Interviewer: The target is ribonuclease HI from Bdellovibrio sp.: MKVNILHSFIKRLKFLGRYENSFQIYTDGSHKGRWGSWAFVIVRDGKTIHESSGRARHTSSHRMEFYAALVALAYFYQKFDRGTAVEICSDSKVLINTMTKPQIRLGLNADQIEDLKVLTFNKNIQWTWIKAHAGHVFNERCDQLCIEARA

The starting minibinder has 90 residues: MARVTIQARVRREDAERAKALAEALARAAAGPLPVTVELEDDEDDPGKVHVITTFLTDAENPWAHVVAFVRRMREDGGAEDDILVYMEPA

The predicted pose of the binder on its target:
């Protein structure tokens, strides 16, 4: 009886610790017609603390995916210590692969990849691929922000 | 400490100049640590040569050196835009 109560208490402490001071950034980039758009949503302990979006011409979806991550992390490290742990959640395989694999191609979009690599070196970042349109509420929010930014 | 490998393709007439530039750029990043630069003929185009540069570096941010390297190789070494970069802990 007391052992069961202690185990439940320990589980509650571990669960609370997981939710305290956890940062996630959801990023998204898209392109339709002559406009690209980017968005990011910063989430702390399950709650949105910041949203940003914008549009650009003469771009592509891939460039917008990298740009969204770049501006999101630039903003994040302006506000929080450089050692602060953060998870970047994106539905872009190209972004996630570029940032997690040891070999990369610096050709098309090299300028953005270079800037992102310099910014993120030795930072405490987890890069997580998420499936688009799979019920990730914050990713869906990024999608909506991108649509609105192009309007 | 990181080990960096950078592969750039240049025209054959630029190969020796590109090699010398790569040696200088890599040495700046590596300090006294090992640097190698090798030329390898392109498998498909006899007018092209790959400049394959490997160096070790203690730099606080190795990516700052990689960026400088690749931009200089494009600007002054005759390198094509596509450049392959491989980086690993050493």
């Amino acid at each position: 009886m007391k052992v069961n109560i202690l185990h439940s208490f320990i589980k509650r402490l571990k669960f609370l610790g997981r939710y305290e001071n956890s940062f996630q950034i959801y990023t998204d980039g898209s392109h339709k017609g002559r406009w690209g758009s980017w968005a990011f949503v910063i989430v702390r302990d399950g709650k949105t603390i910041h949203e940003s979006s914008g549009r650009a011409r003469h771009t592509s979806s891939h460039r917008m995916e990298f740009y969204a991550a770049l501006v999101a992390l630039a903003y994040f490290y302006q506000k929080f210590d450089r050692g602060t742990a953060v998870e970047i959640c994106s539905d872009s395989k190209v972004l996630i692969n570029t940032m997690t694999k040891p070999q990369i191609r610096l050709g098309l979009n090299a300028d953005q990849i270079e800037d992102l690599k310099v910014l993120t070196f030795n930072k405490n970042i987890q890069w997580t691929w998420i499936k688009a349109h799979a019920g990730h509420v914050f990713n869906e929010r990024c999608d909506q922000l991108c649509i609105e930014a192009r309007a | 400490m990181a080990r960096v490998t950078i592969q750039a393709r240049v025209r054959r007439e630029d190969a020796e100049r590109a090699k010398a530039l790569a040696e200088a750029l890599a040495r700046a990043a590596a300090g006294p640590l090992p640097v190698t630069v090798e030329l390898e003929d392109d498998e498909d185009d006899p007018g092209k040569v790959h400049v394959i540069t490997t160096f070790l570096t203690d730099a606080e941010n190795p990516w700052a050196h990689v960026v400088a390297f690749v931009r200089r190789m494009r600007e002054d070494g005759g390198a094509e835009d596509d450049i392959l970069v491989y980086m690993e802990p050493a």

Where do they meet?

Designer: Binder strand 4 pairs with the target backbone at Pro102, Ile104 and Leu106. Binder helix 2 lies against target Glu114, Lys117, Val118 and Phe121. Both the structures and the changes in binding are computer predictions, not measurements.

Interviewer: The opening round edits the binder with A2Y and A64L. What happens?

Designer: Predicted affinity is higher, and this becomes the baseline. Tyr2, in strand 1, reaches target Phe121, where alanine had no stable contact. Leu64, in helix 2, rests against target Val118, which alanine only grazed. Either may help by burying nonpolar surface, although binder Arg74 loses its salt bridge to Glu114.

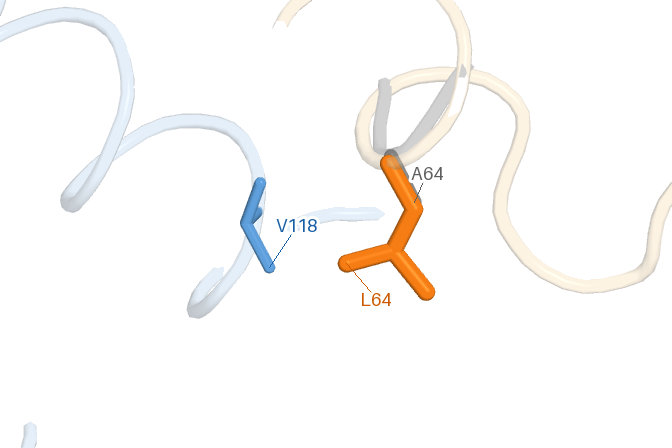
A64L beside target Val118, with the old side chain gray, the new one orange and target residues blue. These views use one predicted model apiece and draw its polar contacts as dashes; the discussion ignores those that don't recur across predictions.

Interviewer: What about P62L and W63D, in helix 2?

Designer: Predicted affinity is far lower, with no reliable pose. Pro62 touched target Phe121, while Trp63 spanned Ile104, Lys117, Val118 and Phe121. A small, charged aspartate probably cannot cover that greasy patch, though losing proline may also matter.

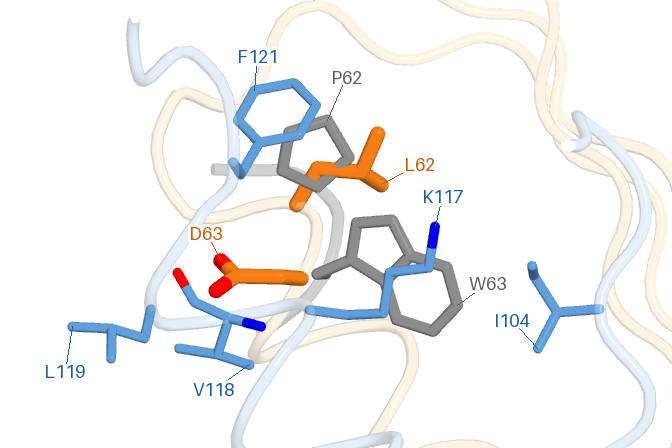
W63D and P62L laid onto the earlier pose, near target Ile104, Lys117, Val118 and Phe121.

Interviewer: And N61W with V85L?

Designer: Again, predicted affinity is far lower and the pose uncertain. Binder loop residue Asn61 hydrogen-bonded to the backbone of target Val118, and Val85, in strand 4, nestled against Leu106. Both replacements are bulkier and may not fit.

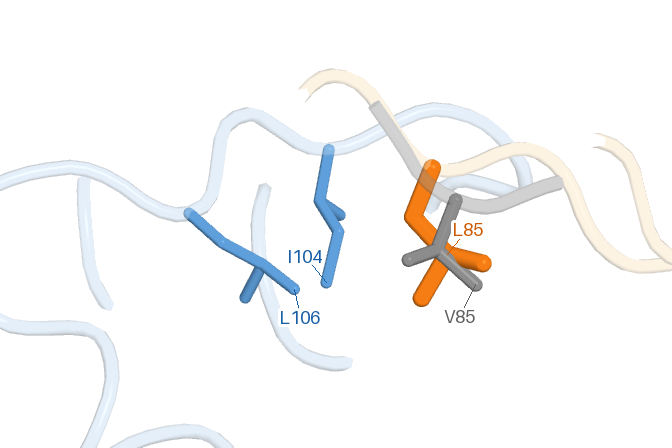
V85L beside target Ile104 and Leu106.

Interviewer: How do V85K and Y86R fare in strand 4?

Designer: They give far lower predicted affinity. Lys85 keeps the backbone bond to target Ile104 but loses valine's contact with Leu106. Arg86 retains Gln103 but lets go of Pro102, which tyrosine also covered. Strand pairing alone seems insufficient without nonpolar packing.

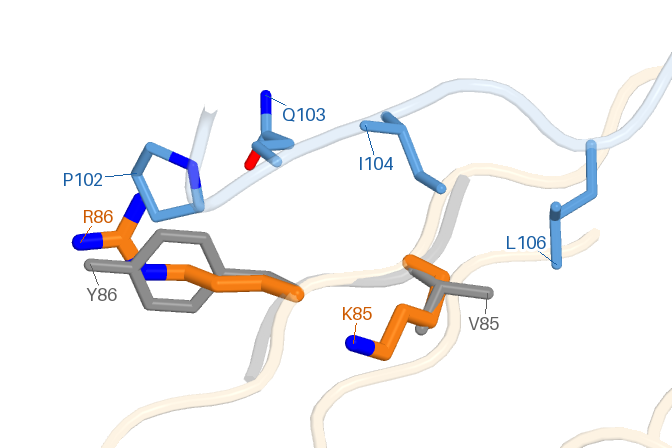
V85K and Y86R with target Pro102, Gln103, Ile104 and Leu106.

Interviewer: Next come the loop edits E60D and N61K.

Designer: Predicted affinity ends up far lower. Position 60 only brushes the target with either acid, but Lys61 gives up asparagine's hydrogen bond to Val118 and contact with Phe121. I suspect that loss, since the short amide suits an exposed backbone group.

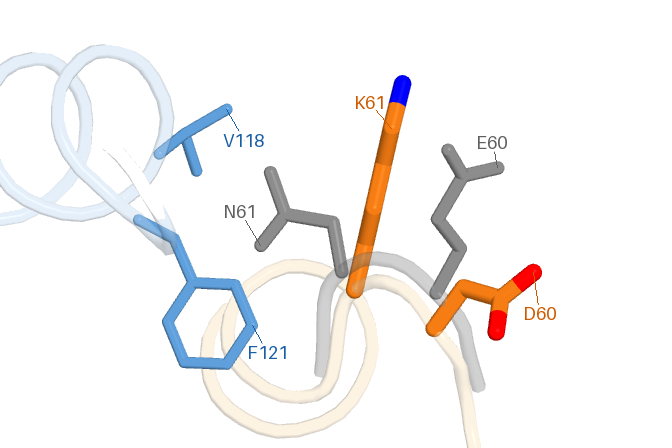
N61K and E60D near target Val118 and Phe121.

Interviewer: What do P62Y and V67W do?

Designer: Predicted affinity is far lower, and no trustworthy pose emerges. Pro62 sat against target Phe121 and Val67 against Glu114. Large rings may crowd this face of helix 2, or its start may need proline's rigidity.

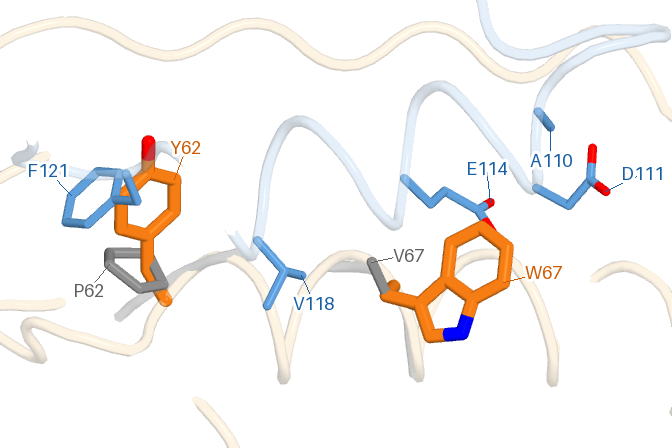
P62Y and V67W laid onto the earlier pose, near target Glu114, Val118 and Phe121.

Interviewer: And D82Y with L84W?

Designer: Predicted affinity is about unchanged, so the baseline stays. In the binder loop, Tyr82 still touches target Arg105 and Gly107 but cannot form aspartate's salt bridge. Trp84 trades leucine's contact with Arg105 for Gln103, and binder Arg74 regains Glu114. Gains and losses may cancel.

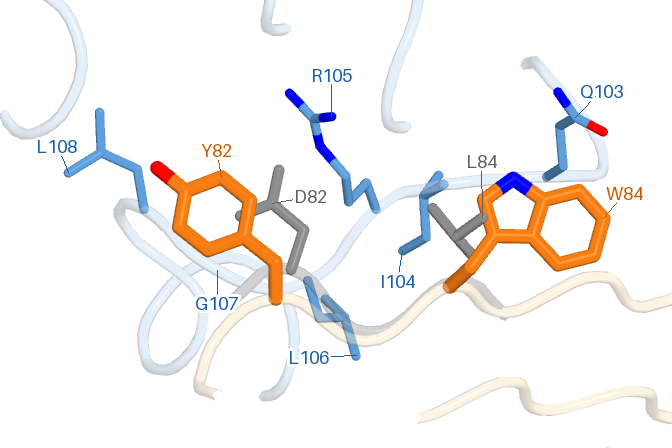
D82Y and L84W near target Gln103, Arg105 and Gly107.

Interviewer: Where do V67S and L84E lead?

Designer: To lower predicted affinity. Ser67 adds a hydrogen bond to target Glu114, while Glu84 bonds with Gln103 and forms a salt bridge to Arg105. Exposed polar bonds compete with water, so they may not repay the loss of valine's and leucine's nonpolar surface.

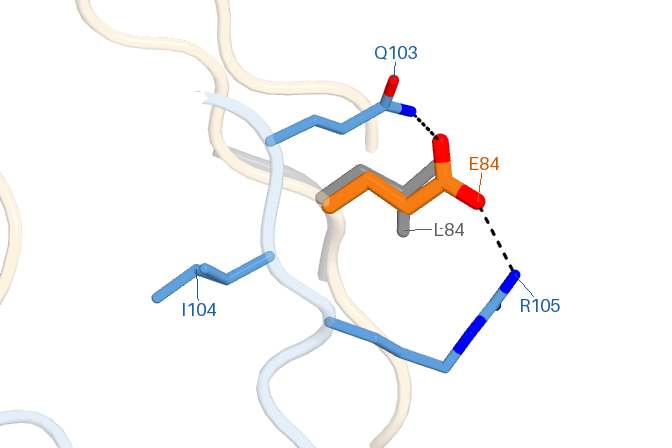
L84E with target Gln103, Ile104 and Arg105.

Interviewer: What follows from R71F and D81I?

Designer: Predicted affinity holds about level, and neither is kept. Phe71, in helix 2, drops arginine's salt bridges to target Glu114 and Asp115. Loop residue Ile81 settles against Gly107 and Leu108, where aspartate merely skimmed Leu106. The new packing may offset the lost bridges.

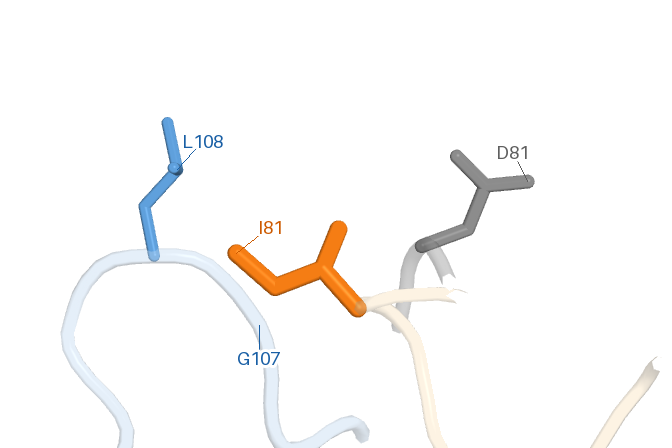
D81I beside target Gly107 and Leu108.

Interviewer: How about D81Y with D82S?

Designer: Predicted affinity is higher, making this the new baseline. Tyr81 lies against target Gly107 and Ala110, which aspartate did not cover. Ser82 replaces the salt bridge to Arg105 with a hydrogen bond. Binder Arg74 also recovers Glu114, and Leu84 adds Gln103. Shedding neighboring negative charges may help, but neither edit can take sole credit.

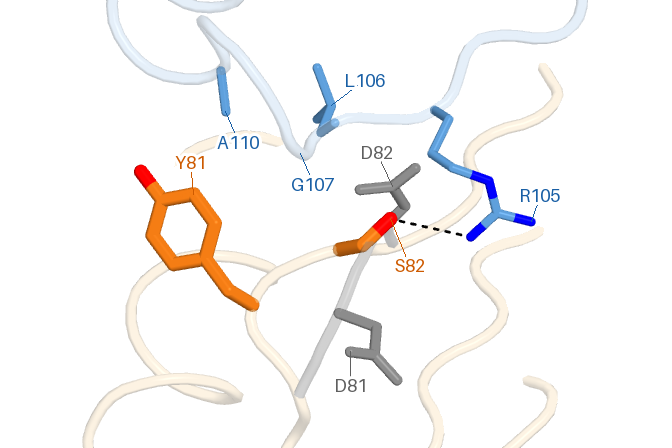
D82S and D81Y with target Arg105, Leu106, Gly107 and Ala110.

Interviewer: Then L64N and V85P?

Designer: Far lower predicted affinity results. Asn64 hardly reaches target Val118, where leucine fitted. Pro85 still touches Leu106, but lacks a backbone NH and loses the bond to Ile104. Binder Met87 also unpairs from Pro102, suggesting a frayed strand.

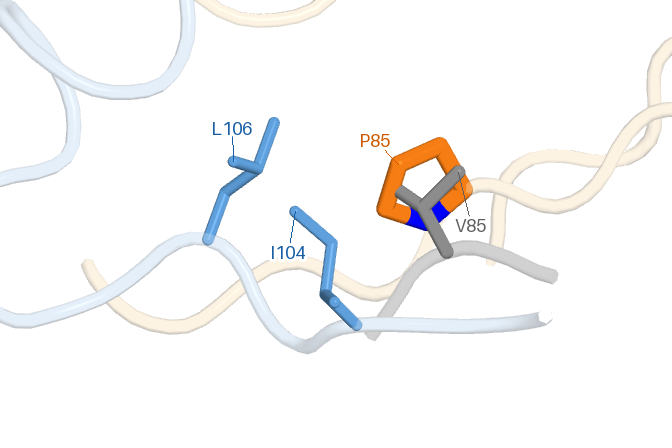
V85P beside target Ile104 and Leu106.

Interviewer: What of Y81L and V85Y?

Designer: Predicted affinity comes out far lower. Leu81 keeps target Gly107 but loses Ala110. Tyr85 preserves the backbone bond and leans on both Leu106 and Ile104, while binder Trp63 loses Ile104. The new ring may be displacing the tryptophan.

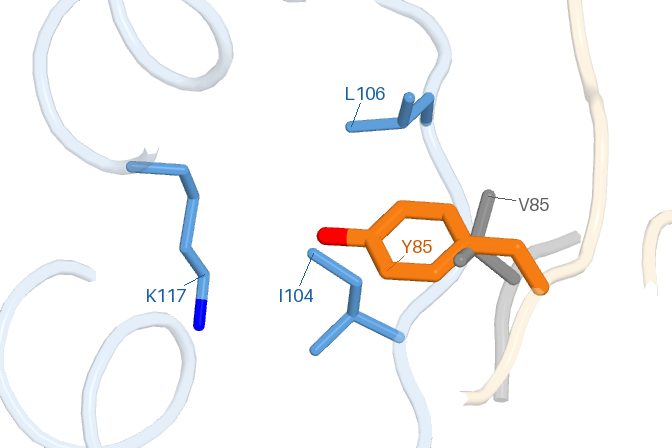
V85Y with target Ile104, Leu106 and Lys117.

Interviewer: And Y2R with I83V?

Designer: Predicted affinity is much the same, so the baseline stands. Arg2 meets target Phe121 as tyrosine did, and Val83 keeps isoleucine's backbone bond to Leu106. Both seem adequate substitutes, even though binder Val70 slips off Leu106.

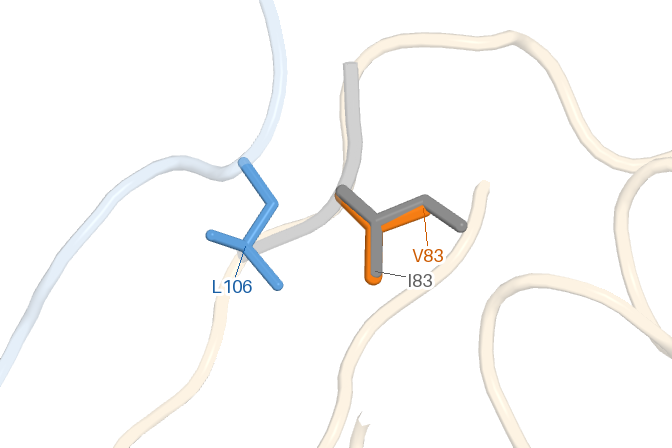
I83V beside target Leu106.

Interviewer: What happens with I83E and V85L?

Designer: Predicted affinity is far lower. Glu83 touches target Arg105 and Leu85 only grazes Pro102 and Gln103; their backbone bonds to Leu106 and Ile104 are gone. The strand appears to shift, perhaps because both replacements favor strands less than the beta-branched originals.

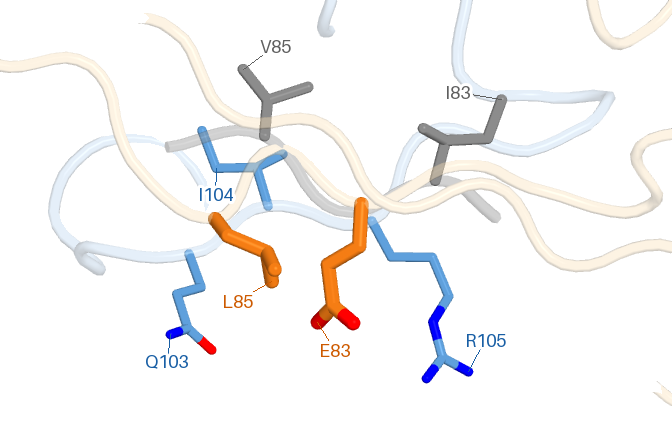
I83E and V85L near target Gln103, Ile104 and Arg105, with the old binder laid onto the new pose.

Interviewer: And Y81S with Y86H?

Designer: Predicted affinity is essentially unchanged, and neither carries forward. His86 covers target Pro102 and Gln103 as tyrosine did, so a smaller ring seems enough. Ser81 gives up tyrosine's packing on Gly107 and Ala110, and the contacts don't explain why that costs so little.

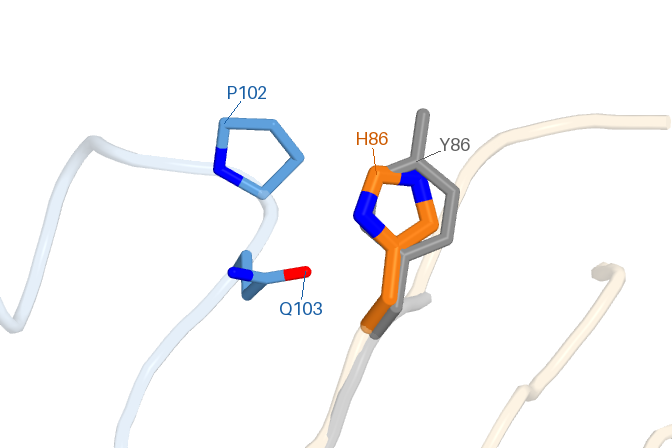
Y86H beside target Pro102 and Gln103.

Interviewer: Which design is best overall?

Designer: The one carrying A2Y, A64L, D81Y and D82S, with a confidently modelled interface and far higher predicted affinity than the start: MYRVTIQARVRREDAERAKALAEALARAAAGPLPVTVELEDDEDDPGKVHVITTFLTDAENPWLHVVAFVRRMREDGGAEYSILVYMEPA

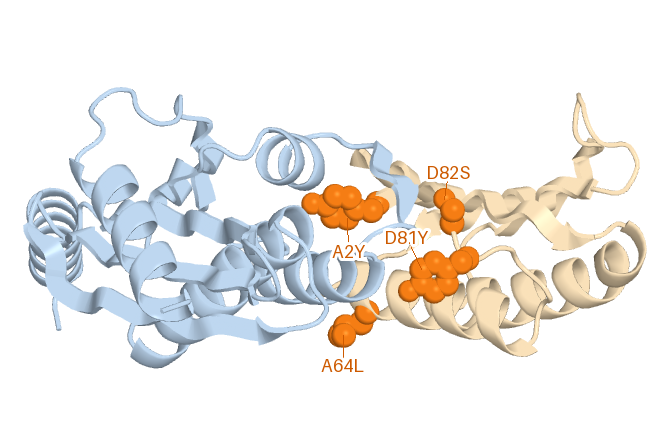
The final complex, target pale blue and binder pale orange, with side chains that differ from the start as orange spheres.

Interviewer: What does this target want from a binder?

Designer: The predictions favor an intact strand, with binder positions 83, 85 and 87 paired to target Leu106, Ile104 and Pro102. That means isoleucine or valine at 83, valine at 85 and a ring at 86. Around target Val118 and Phe121, they favor binder Asn61, Pro62, Trp63 and Leu64, with compact Val67 against Glu114. Uncharged residues at 81 and 82 do well, while positions 2, 71 and 81 allow some variety.

Every variant replacing Asn61, Pro62, Trp63 or Val85 has far lower predicted affinity, though edits always come in pairs, so individual blame is inferred. The predictions argue against crowding those positions, breaking the strand pairing, or trading nonpolar packing for exposed polar bonds.